Side-chain changes in a nanobody against a bacterial peptidase domain protein

The target is a peptidase S24/S26A/S26B/S26C domain-containing protein from Gammaproteobacteria.

Target sequence: MNNTDNDQRLINYYKGFIMNGGDMSPTINEGDHMVVDLEQTIIRSGEIYIIEYKKSCVVCRLLRDGDKAIMIFDGAVHSIEESIKNIKVIGRVIEVKSLP

Starting nanobody, numbered sequentially rather than by an antibody scheme: AVQLQASGGGFVQPGGSLRLSCAASGFTFSASYSNWFRQAPGKEREFVSEIDDDDGSTYYADSVKGRFTISRDNSKNTVYLQMNSLRAEDTATYYCAKSLKLENMTLEFFYWGQGTQVTVSS

Here is the predicted structure of the unmutated complex.
């Protein structure tokens, strides 16, 4: 396995996102950089994911309860309970970096 | 892994037409946009056109309005750029890209394809 093949795979499996607004405050604050592992698509309760839900993609914490998931926005008052079949996981947020 | 491949470039005289294709693999999401960008040597990459992968809404840079048409074939996961009335200033490497429809975040980088060369010359 050569370095070029490994580099291509690493680039394709991780994506960077920047947090907008306070939905995940104080866990992830406005302007924070998120590193997302596109290979981690199985919901583990309490972890933070980027998901496709309805007509857009959001970052939120997921709690799994059987066939349902609770979408938690750490900075919001309310959560959303949803059937897991209505959620498509893009990847898991594995690192958060605050910028000066 | 998401891979995008642009093709269909070539050499054409001013006033001519070309049709570019962008085939995507590994991209299964519908809450997204497909884009065309172009880059001439020594210049920054510039926006050309966008299509909403869900509802088909389109947007164009002013420099290409009325001459270029973006379209999508869902059955082939392919986006097209029909380029008519080509001009010398359209000469560039054309890139396709995809982005996600994002509610509470910004994607730091688009998913990018390799480009295809378009050369408009007498």
């Amino acid at each position: 396995m050569n370095n070029t093949d490994n580099d291509q795979r690493l680039i394709n499996y991780y994506k960077g996102f920047i947090m907008n607004g306070g939905d995940m405050s104080p866990t992830i604050n406005e302007g924070d950089h998120m590193v997302v592992d596109l290979e981690q698509t199985i919901i583990r309760s309490g972890e933070i994911y980027i998901i496709e839900y309805k007509k857009s993609c959001v970052v939120c914490r997921l709690l799994r309860d059987g066939d349902k998931a609770i979408m938690i926005f750490d900075g919001a008052v309310h959560s959303i309970e949803e059937s897991i079949k209505n959620i498509k996981v893009i990847g898991r947020v594995i690192e958060v970096k605050s910028l000066p | 892994a998401v891979q995008l491949q642009a093709s269909g470039g070539g050499f054409v005289q001013p006033g001519g037409s070309l049709r570019l294709s962008c085939a995507a693999s590994g991209f299964t999401f519908s809450a997204s946009y497909s884009n065309w960008f172009r880059q001439a040597p020594g210049k920054e990459r510039e926006f050309v056109s966008e299509i909403d992968d869900d509802d088909g809404s389109t947007y164009y840079a002013d420099s290409v309005k009325g001459r270029f048409t973006i379209s999508r074939d869902n059955s082939k996961n392919t986006v097209y750029l029909q380029m008519n009335s080509l001009r010398a200033e359209d000469t560039a490497t054309y890139y396709c890209a995809k982005s996600l429809k994002l509610e509470n975040m910004t994607l730091e980088f688009f998913y990018w394809g390799q480009g295809t060369q378009v050369t408009v010359s007498s």

All structures and binding outcomes here are computed predictions, not measurements.

Problem: How would arginine in place of Ser30 in CDR1, with phenylalanine in place of Tyr111 in CDR3, change the binder's engagement with the target?

Solution: It greatly weakens predicted engagement, so the starting design remains the incumbent, the best so far. Ser30 makes a backbone hydrogen bond to target Glu52, and Tyr111 rests against target Lys15. The candidate cannot be placed reliably, and neither change can be singled out.

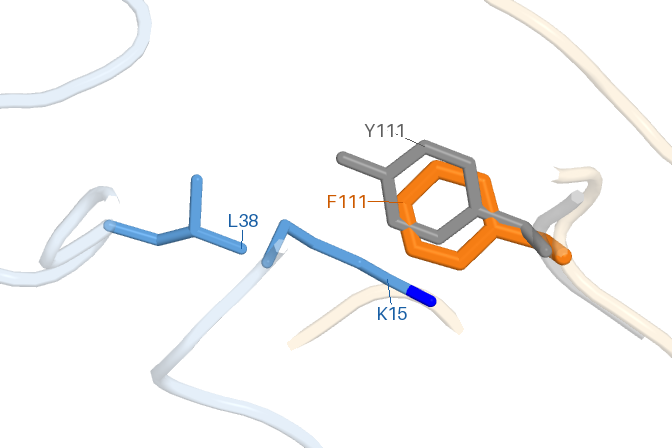
Phenylalanine in place of Tyr111, overlaid on the earlier pose, with the old side chain gray, the new one orange, and target Lys15 and Leu38 blue. These views use one predicted model apiece and draw its polar contacts as dashes; the text follows the consensus of the predictions, so the two can differ.

Problem: Does phenylalanine in place of Lys101 in CDR3 compromise binding?

Solution: Yes, predicted binding is compromised. Lys101 pairs backbone to backbone with target Cys57, while the candidate finds no dependable pose. Phenylalanine offers the same backbone, so the likely trouble is a rigid aromatic ring replacing a flexible, charged chain.

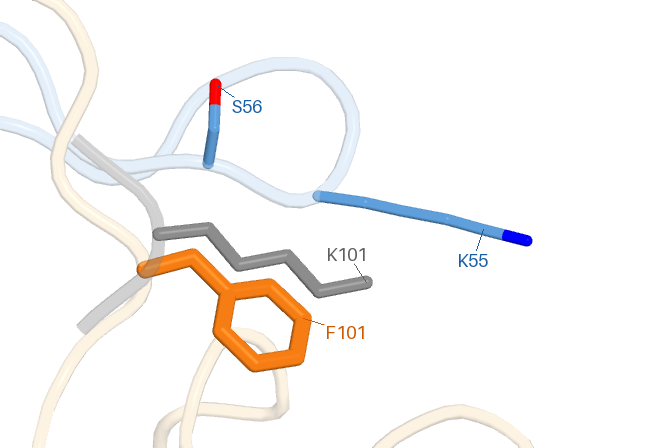
Phenylalanine in place of Lys101, beside target Lys55 and Ser56.

Problem: What happens to binding with valine in place of Ala31 in CDR1 and arginine in place of Glu108 in CDR3?

Solution: It is predicted to fall sharply. Ala31 nestles against target Glu52 and Ser56, its backbone bonding to the former, while Glu108 only grazes target Gly16. Branching at 31 or charge reversal at 108 could be responsible, but the new pose is too uncertain to say.

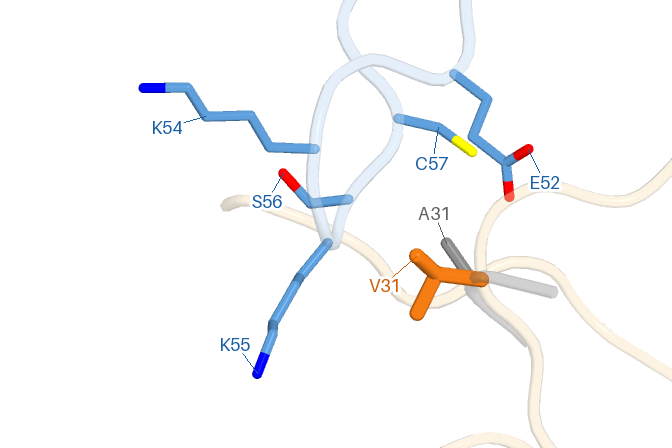
Valine in place of Ala31, overlaid on the earlier pose near target Glu52, Lys55 and Ser56.

Problem: True or false: with arginine in place of Glu103 and asparagine in place of Phe109, both in CDR3, the candidate binds less tightly than the incumbent.

Solution: False; it is predicted to bind more tightly and becomes the incumbent. Arg103 keeps the hydrogen bonds to target Ser56 and Cys57, though it gives up packing against Val58. Phe109 has no steady partner, whereas Asn109 makes a backbone hydrogen bond to target Lys15. The binder's N-terminus also picks up target Ile11, Tyr13 and Glu39. Either change, or both, may drive the gain.

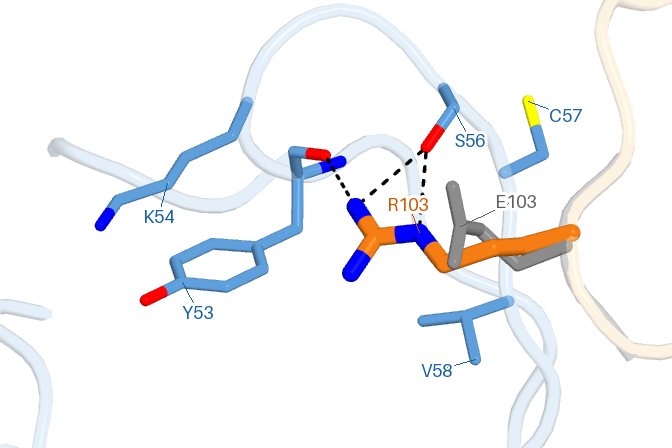
Arginine in place of Glu103, beside target Tyr53, Ser56, Cys57 and Val58.

Problem: Would valine in place of Leu100 and glutamate in place of Met105, both in CDR3, be a gain or a loss for binding?

Solution: A large predicted loss, with no clear pose. Leu100 touches target Phe17 and Cys57, and Met105 reaches into a hydrophobic patch that includes target Phe17, Met34, Ile50 and Val59. Burying a charge there is plausibly costly, although the shorter side chain at 100 may contribute.

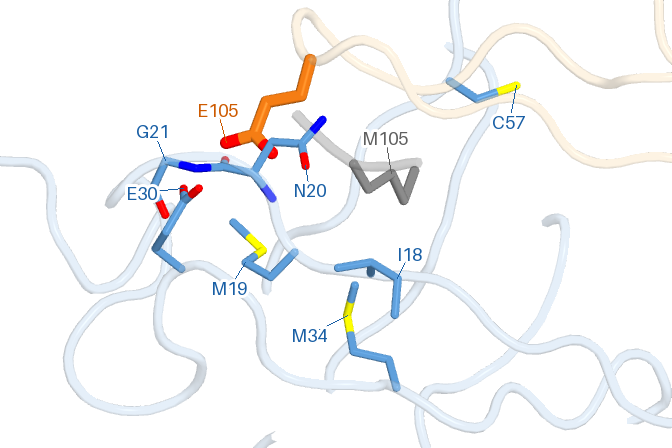
Glutamate in place of Met105, overlaid on the earlier pose near target Met19, Asn20 and Met34.

Problem: Does lysine in place of Ala31, with tryptophan in place of Asn109, undermine what the incumbent does well?

Solution: Yes, it severely undermines modelled binding. Ala31 fits against target Glu52, Lys55 and Ser56, and Asn109 bonds to target Lys15. Both replacements add bulk, and the new lysine might repel Lys55, but there is no trustworthy pose to confirm either explanation.

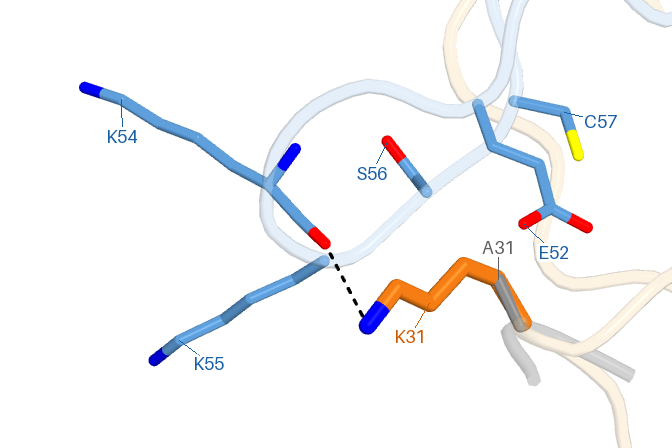
Lysine in place of Ala31, beside target Glu52, Lys55 and Ser56.

Problem: How would arginine in place of Lys101 and isoleucine in place of its CDR3 neighbor Leu102 change engagement?

Solution: They weaken predicted engagement greatly. Arg101 keeps the backbone pairing with target Cys57 and adds a bond to the backbone of target Lys55. Ile102 packs against target Phe17, which Leu102 only brushes. Peripheral contacts with target Gln8, Ile11 and Glu39 disappear, but the local contacts do not explain so large a drop.

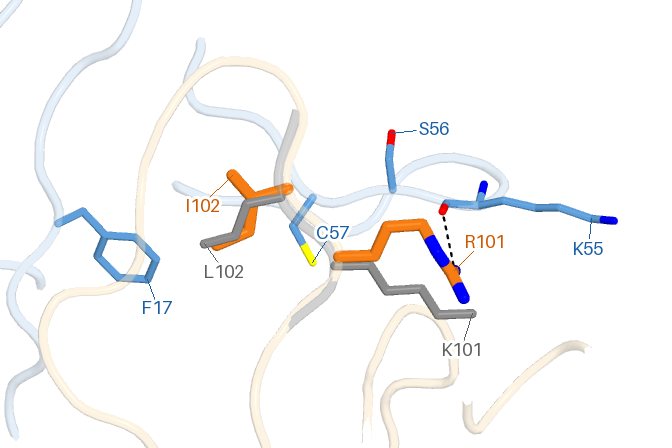
Arginine in place of Lys101 and isoleucine in place of Leu102, beside target Phe17, Lys55 and Cys57.

Problem: Tell me, does asparagine in place of Ala31, with methionine in place of Asn104 in CDR3, compromise binding?

Solution: Yes, predicted binding suffers badly, and the pose becomes uncertain. Asn104 lies against target Met19 and Val58 and hydrogen bonds to Asp23 and the backbones of Asn20 and Val59. Methionine lacks the amide needed for such a network, though enlarging Ala31 beside target Glu52 may also matter.

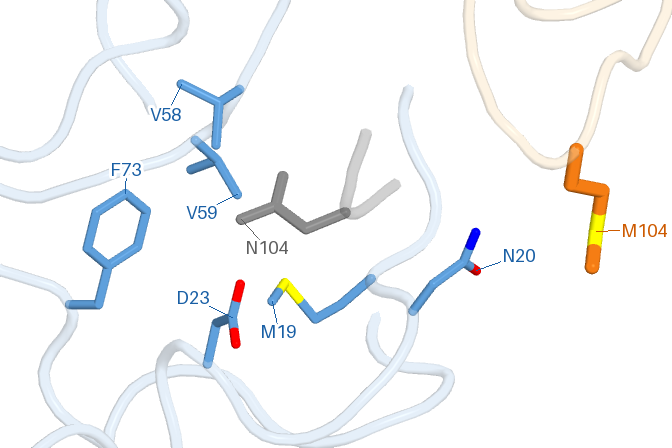
Methionine in place of Asn104, overlaid on the earlier pose near target Asn20, Asp23 and Val59.

Problem: What happens to binding with threonine in place of Lys101 and leucine in place of Asn104?

Solution: It is expected to drop steeply, and no convincing pose emerges. Leucine is close to asparagine in shape, but its side chain cannot hydrogen bond to target Asp23. Threonine's effect on the backbone pairing with target Cys57 cannot be separated out.

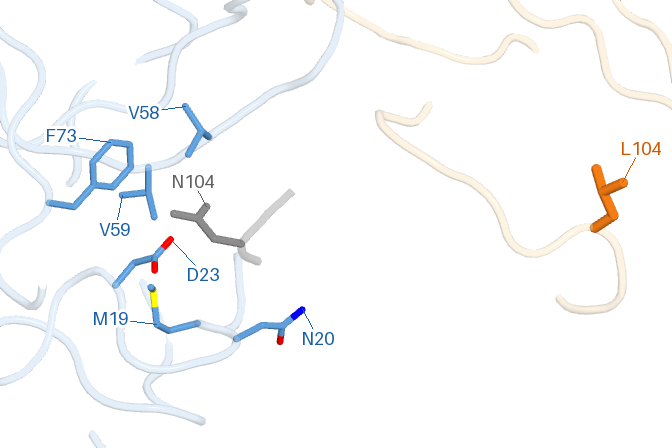
Leucine in place of Asn104, overlaid on the earlier pose near target Met19, Asp23 and Val58.

Problem: True or false: with tyrosine in place of Ala31 and leucine in place of Thr106 in CDR3, the candidate binds less tightly than the incumbent.

Solution: False; predicted binding is roughly equal, and the incumbent stays. The pose shifts, with Tyr31 leaning on target Lys55 and losing Glu52 and Ser56. Leu106 retains the backbone pairing with target Ile18 and trades a hydrogen bond to Asn20 for packing. New CDR3 packing against target Asp23, Tyr53 and Ser56 may offset these losses and those at the binder's N-terminus.

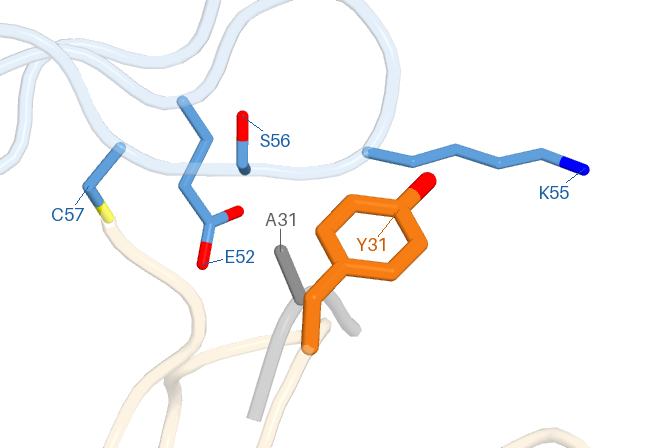
Tyrosine in place of Ala31, beside target Glu52, Lys55 and Ser56.

Problem: Would arginine in place of Lys101, on its own, be a gain or a loss?

Solution: Neither, by prediction, so it is not kept. The pairing with target Cys57 survives and a bond to the backbone of target Lys55 appears, while outlying contacts with target Gln8 and Ile11 fade. This points to isoleucine at 102, alone or in combination, as the cause of the earlier pair's drop.

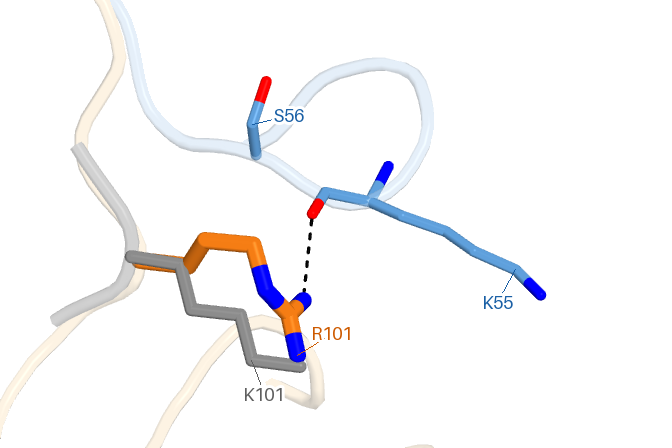
Arginine in place of Lys101, beside target Lys55 and Ser56.

Problem: Does isoleucine in place of Asn104 undermine what the incumbent does well?

Solution: Yes, modelled binding is far weaker, with no reliable placement. This change stands alone, so the loss belongs to position 104. Together with the methionine and leucine candidates, it suggests that hydrophobic packing cannot replace the hydrogen bonds to target Asp23 and Val59.

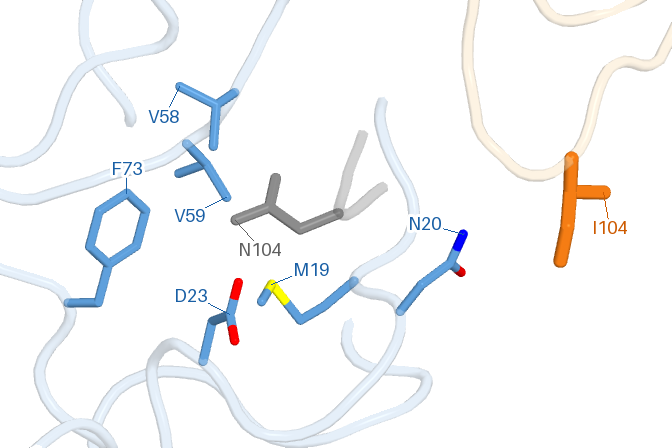
Isoleucine in place of Asn104, overlaid on the earlier pose near target Asn20, Asp23 and Val59.

Problem: How would arginine in place of Leu102 and glycine in place of Leu107, both in CDR3, change engagement?

Solution: They weaken predicted engagement. Arg102 makes fuller contact with target Phe17 than leucine does, but Gly107 loses that ring and only skims target Ile18. Other contacts come and go. Removing hydrophobic cover from Phe17, or bringing a charge beside it, may account for the loss.

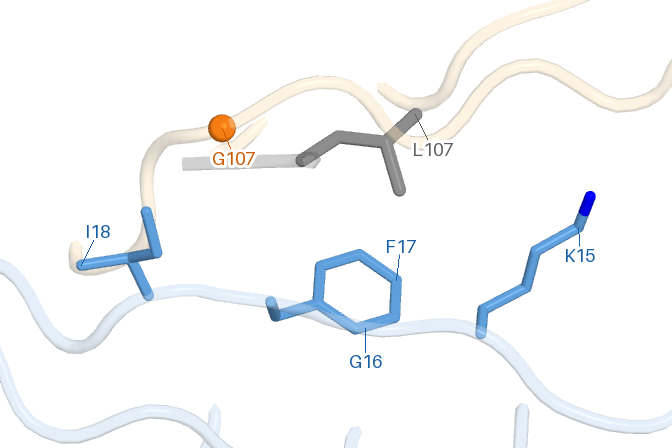
Glycine in place of Leu107, beside target Gly16, Phe17 and Ile18.

Problem: Does aspartate in place of Ala31, with serine in place of Asp54 in CDR2, compromise binding?

Solution: Yes, predicted binding is heavily compromised, leaving the pose unresolved. Asp54 forms a salt bridge with target Lys55 that serine cannot reproduce, and aspartate at 31 would put a negative charge next to target Glu52. Either could be costly.

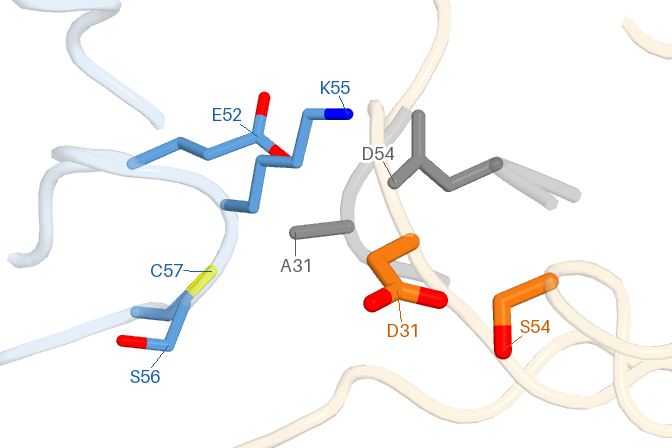
Aspartate in place of Ala31 and serine in place of Asp54, beside target Glu52 and Lys55.

Problem: What happens to binding with lysine in place of Phe29 in CDR1 and valine in place of Tyr111?

Solution: It is predicted to go far down, with no settled pose. Phe29 spreads across target Glu52, Lys88, Val89 and Ile90, while Tyr111 meets target Asn12 and Lys15. Losing both rings probably sacrifices packing, and Lys29 may also repel target Lys88.

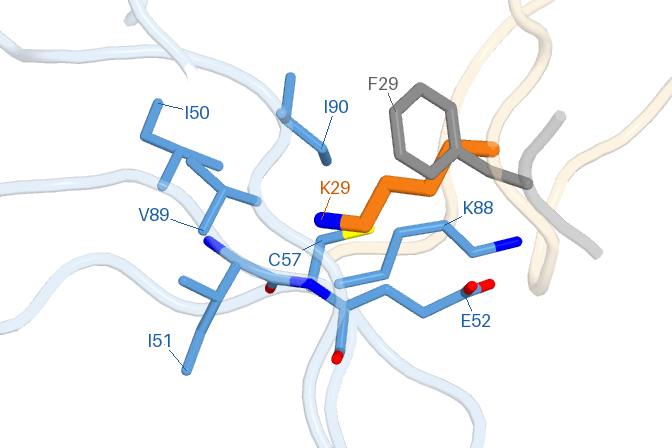
Lysine in place of Phe29, overlaid on the earlier pose near target Glu52, Lys88 and Ile90.

Problem: True or false: with alanine in place of Met105, the candidate binds less tightly than the incumbent.

Solution: False; it is predicted to bind more tightly and becomes the incumbent. Ala105 gives up methionine's extensive hydrophobic contacts but keeps the backbone bond to target Asn20. Meanwhile, binder Leu100, Leu102 and Asn104 gain packing against target Ile90, Cys57 and Val59, respectively. A smaller side chain may let the surrounding loop settle closer.

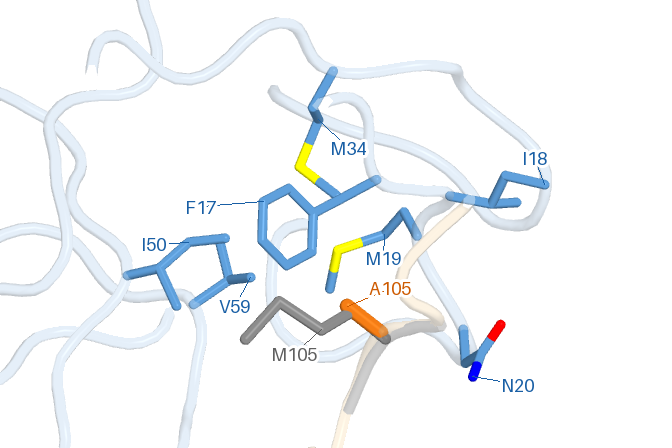
Alanine in place of Met105, beside target Phe17, Asn20, Met34 and Ile50.

Problem: Would arginine in place of Ser30 and phenylalanine in place of Leu102 be a gain or a loss?

Solution: A large predicted loss. Arg30 keeps the backbone bond to target Glu52, and Phe102 adds target Ile50 to the existing Phe17 and Cys57 contacts. However, Ala31 loses target Lys55 and Leu100 loses target Ile90. These shifts hardly explain the size of the drop. Arginine at 30 has now appeared in two much weaker candidates, though never alone.

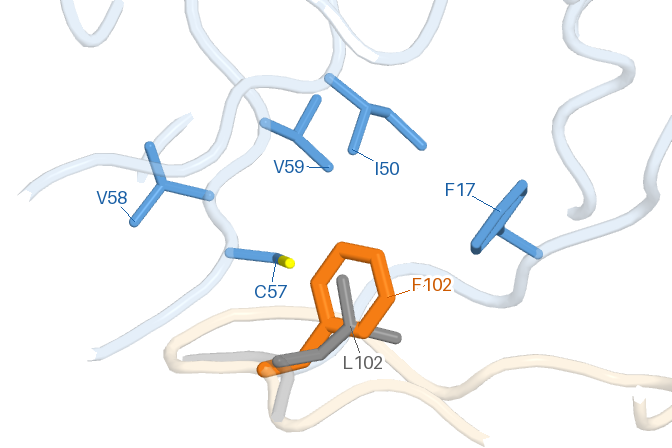
Phenylalanine in place of Leu102, beside target Phe17, Ile50 and Cys57.

The best design overall carries arginine in place of Glu103, alanine in place of Met105 and asparagine in place of Phe109. Its predicted binding is far better than the starting design's, with moderate confidence in the modelled interface.

Final sequence: AVQLQASGGGFVQPGGSLRLSCAASGFTFSASYSNWFRQAPGKEREFVSEIDDDDGSTYYADSVKGRFTISRDNSKNTVYLQMNSLRAEDTATYYCAKSLKLRNATLENFYWGQGTQVTVSS

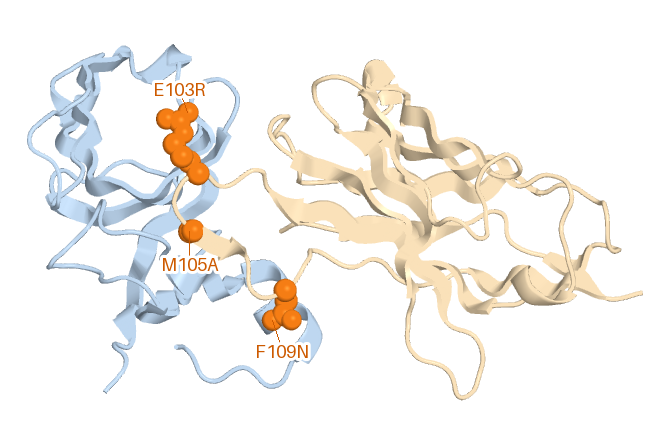
The final complex, with the target pale blue, the binder pale orange and the side chains that differ from the start as orange spheres.

For this target, the predictions favor a CDR3 that pairs its backbone with target Cys57 on one side and Gly16, Ile18 and Asn20 on the other. The clearest side-chain preferences in the binder are asparagine at 104, bonding to target Asp23 and Val59, and a small alanine at 105. Leucines at 100, 102 and 107 cover target Phe17, position 101 accepts lysine or arginine, and Arg103 and Asn109 are favored as a pair. Outside CDR3, the best model sets aromatic Phe29 against target Lys88 through Ile90, compact Ala31 beside target Glu52, and acidic Asp54 opposite target Lys55.

The predictions argue most directly against a hydrophobic residue at 104 and phenylalanine at 101. With less certainty, because the changes come in pairs, they also discourage glutamate at 105, arginine at 30, replacing the leucines, and giving up Phe29, Asp54 or Tyr111. Enlarging Ala31 looks risky too: only tyrosine keeps pace, alongside a second change and in a shifted pose.